# Fitting a minibinder to a dienelactone hydrolase domain

The target is a dienelactone hydrolase domain-containing protein from Sordariomycetes fungi. Every structure and binding change described here comes from computer prediction, with no laboratory measurement behind it.

Target sequence: MPDLFDGQKLDRGAVPPKSEDKKTQIQAFMAGPANFATNVEKIIRFRQDISLKWPSIEEHVGIFGLCWGGKVAILACGQGNEGQGRKLKASGTAHPGGLDPEDARKTNVPHLLLASPGESADKVAECKKILSSPGYTGEAITYHTMFHGFMGARANLEDEANRNEYERGYKQVAEFFLKHL

Starting binder: QKEKKLLNSLLKLILELMERARRLADEDDDFFFFIFSIFFFYYDKKKGEIVVIFYNPGGAGIKSN

Here is the predicted structure of the unmutated complex.
């Protein structure tokens, strides 16, 4: 498996940033270890590595990401899914960071978008339109009562509403990948 | 029937991986497991077997098995 951050870490106290120093730390991390283009390249190399090491093994591989990982996942299933190496067969994201409908336009495999009100409603709607268009296979579902992070770091599983939607979110993930892998 | 059993098994594996990831992130104060989380799904359709790997940014994966 690729080491996407080369062993580097971002302190929990820097998210969300409470000072200019913490903002600078986050910006440097996003420009370095968490750089989207760099991490997409690591996924490309991973696909090439598994094809070289195991050329006769046929496994259907999918990628799913939360927040920042969601943006990496959708990029990996567009330009990041071209060239040599084992192709990813499906992708998905929950409450993605940096949602961009152009990324959805460039996908070349089925894509699942699990959105919250924390993402731009206009961008979610445009992504849904793209993923439902001829030539695409995908789904976009908005969890209207939830928030950015409801399936990840900010989930409160002691809250019944969040727990129910958290579990429903992962059921949709499981259903989507069993259908498309 | 077989398809439903596989779905329930996969969902259970994902939820167990998330529970384990949440516990580890709390212990290590490592927010990357949740803000920067990635899953890889490896499905061998011939064998009917699926493996889920929750990718950890520190280089250690958490497997479903």
């Amino acid at each position: 498996m690729p080491d996407l951050f080369d062993g580097q870490k971002l302190d929990r106290g820097a998210v969300p940033p409470k000072s200019e120093d913490k903002k600078t730390q986050i910006q440097a991390f996003m420009a370095g270890p968490a750089n989207f283009a760099t991490n997409v390249e690591k996924i490309i190399r991973f696909r090439q590595d598994i094809s070289l090491k195991w050329p006769s093994i046929e496994e259907h591989v999918g990628i799913f990401g939360l927040c920042w990982g969601g943006k990496v996942a959708i990029l990996a299933c567009g330009q990041g899914n071209e060239g040599q190496g084992r192709k990813l067969k499906a992708s998905g994201t929950a409450h993605p960071g940096g949602l961009d409908p152009e990324d959805a336009r460039k996908t070349n495999v089925p894509h699942l978008l699990l959105a919250s009100p924390g993402e731009s409603a206009d961008k979610v709607a445009e992504c849904k339109k793209i993923l439902s268009s001829p030539g695409y296979t995908g789904e976009a579902i908005t969890y209207h009562t939830m928030f950015h992070g409801f399936m990840g770091a900010r989930a409160n599983l002691e809250d019944e509403a969040n727990r129910n939607e958290y579990e429903r979110g992962y059921k949709q993930v499981a259903e989507f990948f069993l259908k498309h892998l | 029937q077989k398809e439903k059993k596989l779905l329930n098994s996969l969902l259970k594996l994902i939820l167990e991986l998330m529970e384990r990831a949440r516990r580890l992130a709390d212990e290590d104060d490592d927010f990357f497991f949740f803000i920067f989380s990635i899953f890889f799904f490896y499905y061998d359709k011939k064998k009917g077997e699926i493996v889920v790997i929750f990718y950890n940014p520190g280089g250690a994966g958490i497997k479903s098995n």

## The starting interface

The 65-residue binder lays its first strand alongside a target strand. Binder Phe39, Phe41 and Tyr43 form backbone hydrogen bonds with target Phe64, Gly62 and His60, respectively. The binder's first helix rests its leucines against the target helix bearing Tyr170, Ala174 and Leu178, while a second helix brings binder Phe36 against target Phe5, Phe29 and Trp68.

Each step swaps one or two binder residues in the parent, the best design so far.

## Strand 1 and the segments around it

Step 1 changes proline 57 to tyrosine in a loop, where the proline lies against target Phe5. What does an aromatic ring do here?

Prediction: Binding stays about the same. The tyrosine also meets target Phe5, so the larger side chain may simply repeat an existing contact. The parent is kept.

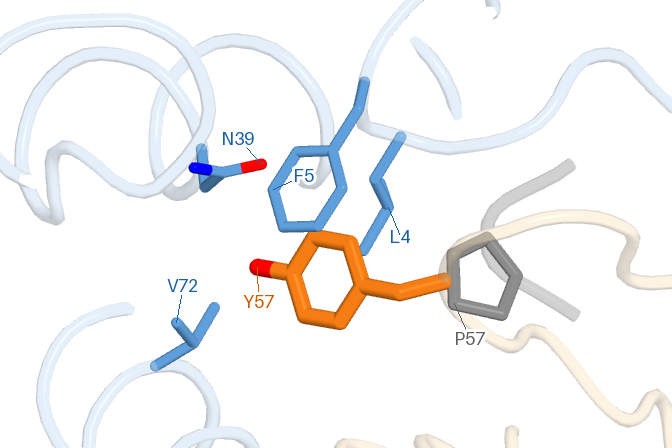
Proline 57 to tyrosine near target Leu4 and Phe5, with the old side chain gray, the new one orange and target residues blue. These views use one predicted model apiece and draw its polar contacts as dashes; the text follows the consensus of the predictions, so the two can differ.

Step 2 changes tyrosine 42 to leucine in strand 1. The tyrosine rests on target Phe46 and Val61. How does a smaller, wholly nonpolar residue fare?

Prediction: The swap is predicted to improve binding. Leucine keeps target Val61 and trades Phe46 for Ile50, Trp54 and Ile57, and binder Ile53 also reaches target Trp54. A branched side chain probably fits this greasy cluster better than a flat ring with a hydroxyl. This design becomes the parent.

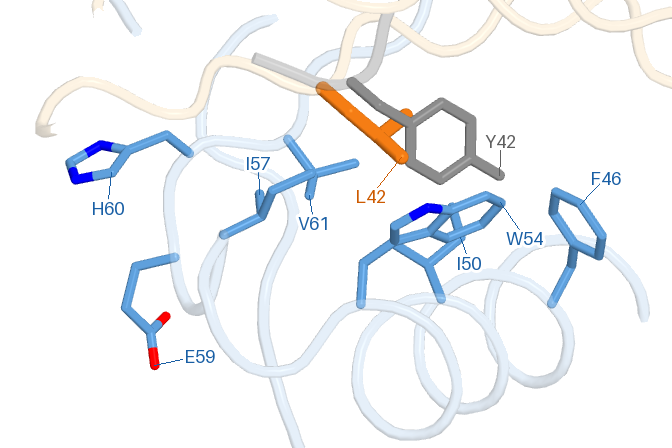
Tyrosine 42 to leucine among target Phe46, Ile50, Trp54, Ile57 and Val61.

Step 3 changes phenylalanine 32 to leucine and isoleucine 35 to aspartate, both in helix 2. The phenylalanine only grazes target Leu10, and the isoleucine's backbone hydrogen-bonds to target Trp68 and Gly69. How does the helix take a lost ring and an added charge?

Prediction: Binding is essentially unchanged, and the parent stands. Binder Leu32 meets target Ala153. Binder Asp35 lies against target Leu66 and Cys67, keeping the backbone bond to Trp68 but not to Gly69. Gains and losses may cancel, though the swaps cannot be judged separately.

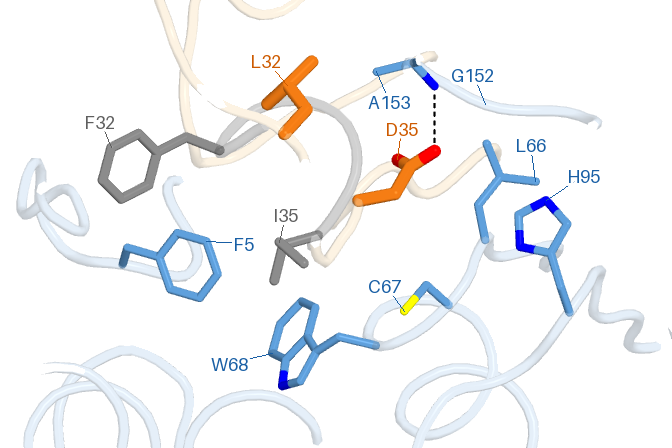
Phenylalanine 32 to leucine and isoleucine 35 to aspartate, with target Leu66, Cys67, Trp68 and Ala153.

Step 4 changes aspartate 44 to asparagine at the end of strand 1, where the aspartate hydrogen-bonds to target Ser56. Does its charge matter?

Prediction: Little changes in binding, so the swap is dropped. Asparagine touches target Glu58 and hydrogen-bonds to Glu59, while binder Leu42 loses target Ile50 and Ile57. This looks like an exchange of contacts without net benefit.

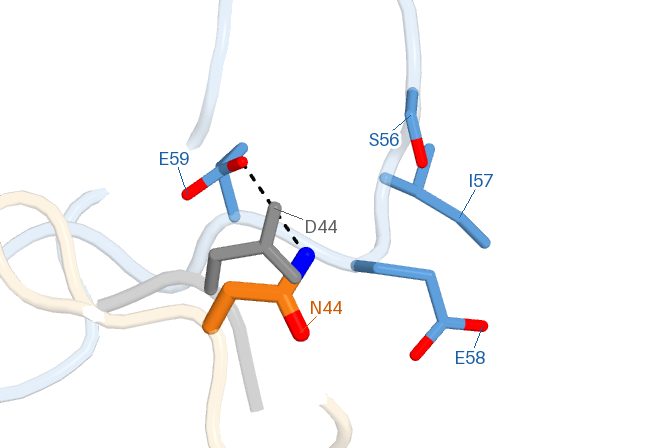
Aspartate 44 to asparagine beside target Ser56, Ile57, Glu58 and Glu59.

## Helix 2 and the loops

Step 5 changes aspartate 28 to arginine at the end of helix 1, and phenylalanine 34 to leucine in helix 2. The aspartate has no lasting target contact, while the ring sits against target Leu66, Gly152 and Ala153. What follows from a reversed charge and a smaller side chain?

Prediction: Together they are predicted to improve binding, and both enter the parent. Binder Arg28 merely brushes target Lys9, and binder Leu34 keeps only target Ala153. Elsewhere, binder Met18 reaches target Leu66, binder Phe32 meets target Phe29, and binder Lys45 hydrogen-bonds to the backbone of target Leu181. Removing the ring may let its neighbors settle closer, but neither swap is tested alone, so the credit belongs to the pair.

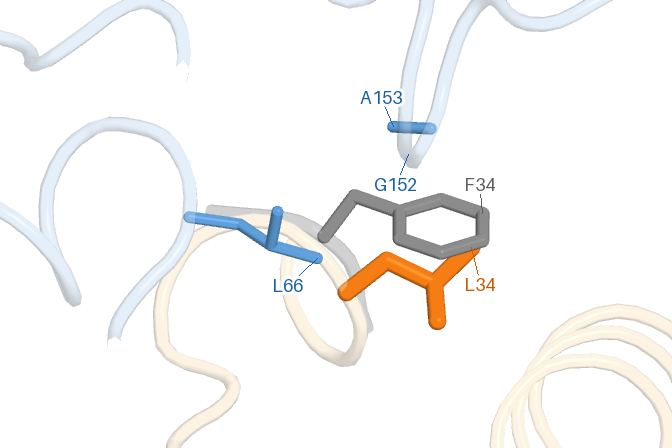
Phenylalanine 34 to leucine next to target Leu66, Gly152 and Ala153.

Step 6 changes aspartate 29 to asparagine, in the loop between the helices. The aspartate forms a salt bridge with target Arg12. How much rests on that pairing?

Prediction: Binding holds level, and the parent remains. Asparagine makes only glancing contact with target Arg12. The bridge apparently contributes little, as is common when water can compete for the charges.

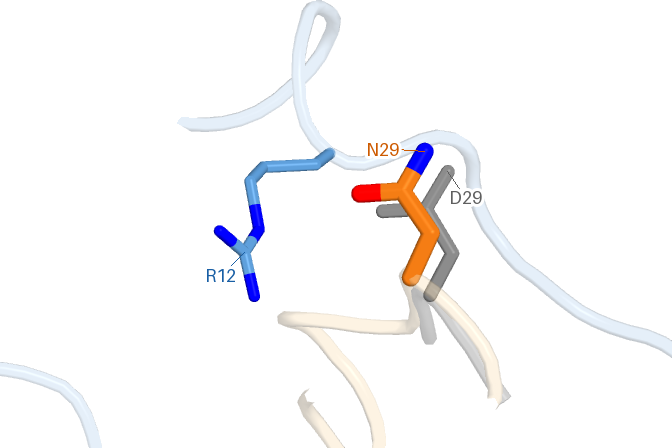
Aspartate 29 to asparagine facing target Arg12.

Step 7 changes glycine 58 to serine, at a loop position with no consistent target contact. What does adding a small polar side chain do?

Prediction: The effect on binding is negligible. Serine skims target Pro2, Asp3 and Leu4, probably too lightly to matter, and is not kept.

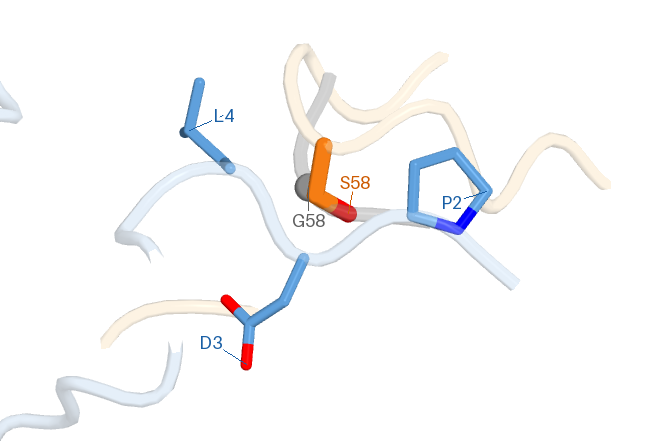
Glycine 58 to serine near target Pro2, Asp3 and Leu4.

## The strands and adjoining contacts

Step 8 changes tyrosine 43 to isoleucine in strand 1. The tyrosine lies on target Leu178 and Leu181, with its backbone bonded to target His60. Which shape suits this site?

Prediction: Isoleucine is predicted to improve binding, giving a new parent. It keeps those contacts and adds target Phe177. Binder Lys45 now touches target Leu178 and bonds to its backbone, although binder Leu7 and Leu10 lose that residue. Isoleucine branches close to the backbone, which suits strands, and it may also nest better in this nonpolar patch.

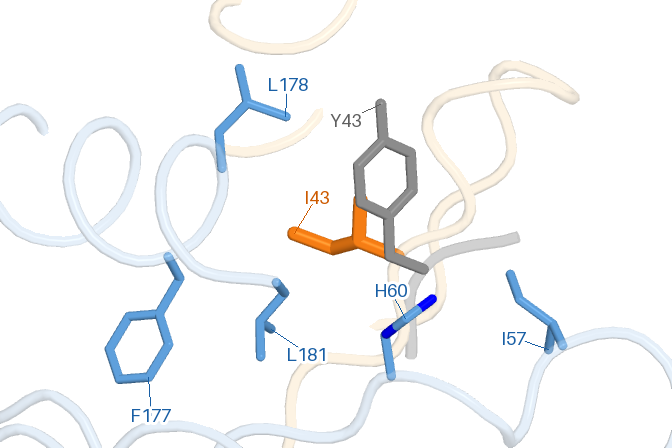
Tyrosine 43 to isoleucine with target His60, Phe177, Leu178 and Leu181.

Step 9 changes aspartate 29 to glycine. In this parent, the aspartate has no persistent target partner. What happens when the loop loses that side chain?

Prediction: Binding is much as before, and the swap is set aside. Glycine is only just in touch with target Arg12, consistent with a peripheral position.

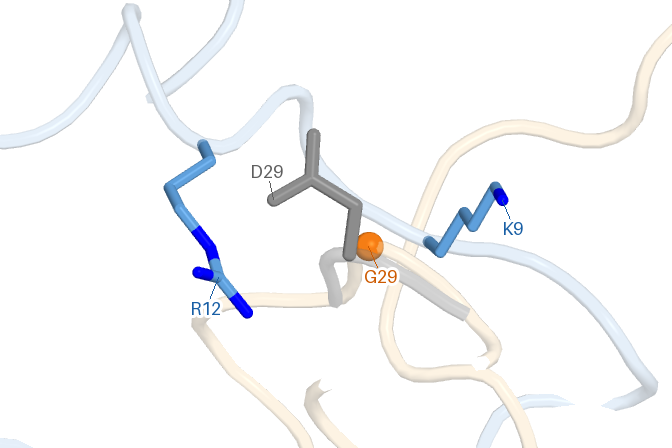
Aspartate 29 to glycine near target Lys9 and Arg12.

Step 10 changes isoleucine 35 to glutamate and phenylalanine 39 to leucine. The isoleucine touches target Cys67 and is backbone-bonded to Trp68 and Gly69. The phenylalanine, in strand 1, lies against target Phe64 and pairs with its backbone. Are these side chains replaceable?

Prediction: Binding comes out about even, leaving the parent in place. Both new residues keep the old contacts, and binder Glu35 adds target Ala153, though binder Met18 loses target Leu66. The preserved backbone bonds may explain the tolerance.

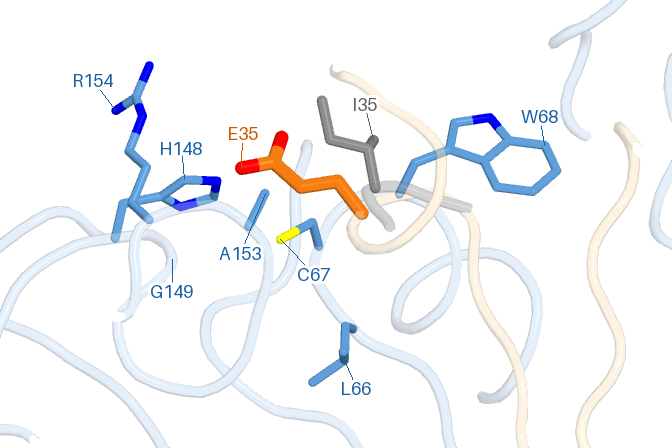
Isoleucine 35 to glutamate beside target Cys67, Trp68 and Ala153.

Step 11 changes glutamate 49 to histidine in strand 2, where the glutamate just brushes target Ile57. How does a polar ring compare?

Prediction: There is no appreciable shift in binding. Histidine finds no stable target contact, suggesting that this position lies outside the working interface. Glutamate stays.

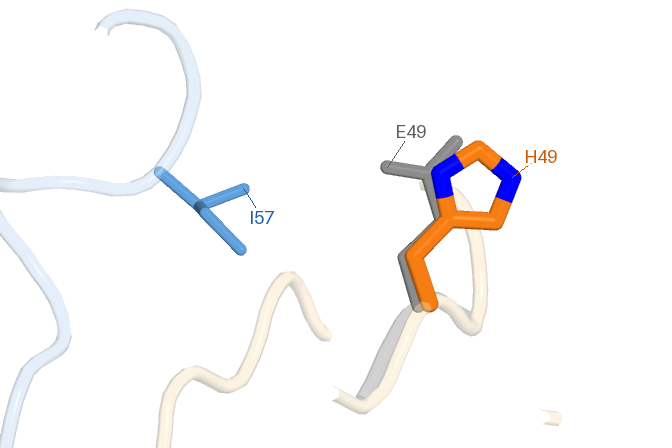
Glutamate 49 to histidine near target Ile57.

Step 12 combines isoleucine 35 to glutamate with aspartate 44 to asparagine. The isoleucine still sits at target Cys67, Trp68 and Gly69, and the aspartate now rests on target Ile57. What does this combination do?

Prediction: Binding matches the parent's closely, and neither swap is adopted. Binder Glu35 keeps the old contacts and adds target Ala153, while binder Asn44 stays on target Ile57. Neither finds a new polar partner, which may be why nothing is gained.

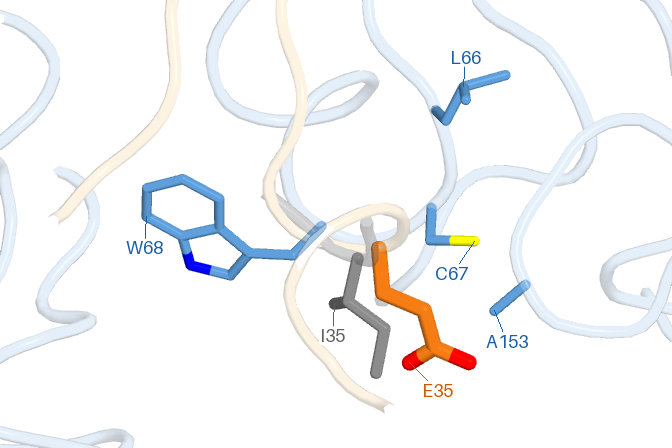
Isoleucine 35 to glutamate with target Leu66, Cys67, Trp68 and Ala153.

## The two helices and their connecting loop

Step 13 again changes aspartate 29 to asparagine, this time in a parent whose aspartate lacks a regular target contact. Does the setting alter the answer?

Prediction: Binding is again roughly unchanged, and the parent is retained. Asparagine hydrogen-bonds to target Arg12, but that partner seems to matter little whether it meets a salt bridge, a hydrogen bond or neither.

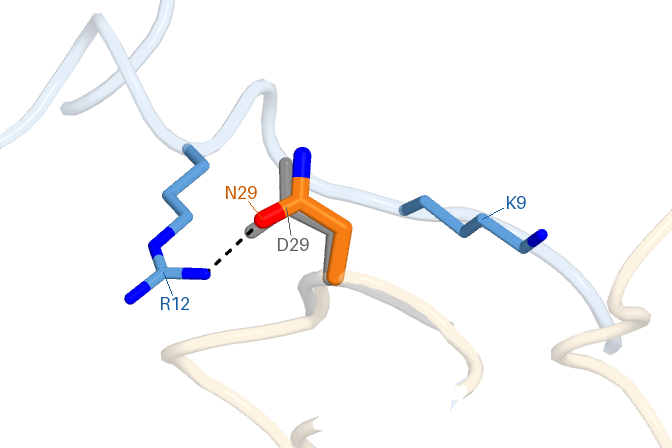
Aspartate 29 to asparagine with target Lys9 and Arg12.

Step 14 changes isoleucine 35 to glutamate alone, at its site against target Cys67 and backbone-bonded to Trp68 and Gly69. What is this swap's own effect?

Prediction: It is neutral for binding and is not carried forward. Glutamate reproduces the same contacts, supporting the idea that this position works mainly through its backbone.

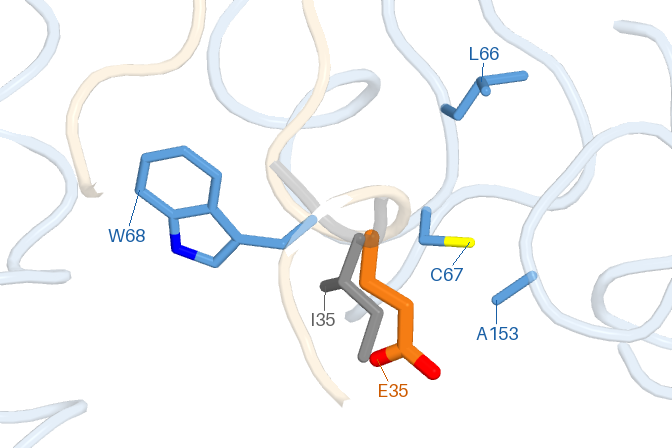
Isoleucine 35 to glutamate beside target Cys67 and Trp68.

Step 15 changes leucine 11 to phenylalanine in helix 1, where the leucine lies on target Tyr170 and Lys171. What does extra bulk do between these helices?

Prediction: Binding remains comparable, so leucine stays. The ring keeps both partners and adds target Glu167, and binder Leu7 regains target Leu178. These added contacts bring no evident benefit, for reasons the structure leaves unclear.

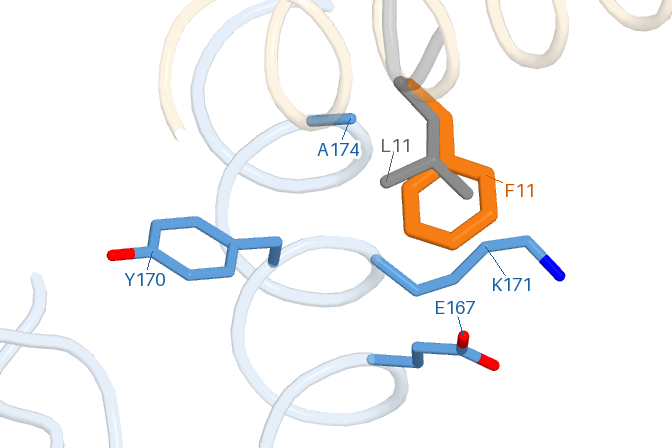
Leucine 11 to phenylalanine against target Glu167, Tyr170 and Lys171.

## The final design

The best design is the parent made in step 8. It carries aspartate 28 to arginine, phenylalanine 34 to leucine, tyrosine 42 to leucine and tyrosine 43 to isoleucine. Together these are predicted to improve binding greatly over the start, and the interface is modelled with confidence.

Final binder: QKEKKLLNSLLKLILELMERARRLADERDDFFFLIFSIFFFLIDKKKGEIVVIFYNPGGAGIKSN

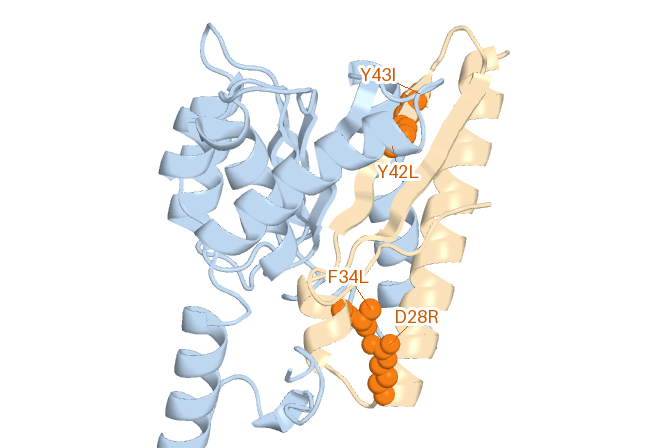
The final complex, with the target pale blue, the binder pale orange and side chains that differ from the start as orange spheres.

## What this target wants

The predictions favor a binder strand paired with target His60, Gly62 and Phe64, with nonpolar side chains on both faces. The clearest preferences are for branched aliphatic residues over tyrosine: binder Leu42 among target Ile50, Trp54, Ile57 and Val61, and binder Ile43 against target Phe177, Leu178 and Leu181. Leucine at binder position 34 is favored together with arginine at 28.

Binder Phe36, Ile38, Phe40 and Phe41 supply further nonpolar contact, as does the leucine-rich face of helix 1 along target Tyr170 and Ala174, with binder Arg22 bonding to the target backbone at Gly152 and Ala155. Of these, only Leu11 is varied, so their importance is inferred from the structures. Binder position 35 bonds through its backbone to target Trp68 and Gly69, and accepts isoleucine or glutamate.

The predictions argue against tyrosine at binder positions 42 and 43. They also offer no reward for larger rings at 11 and 57, or for the polar adjustments tried at 29, 44, 49 and 58.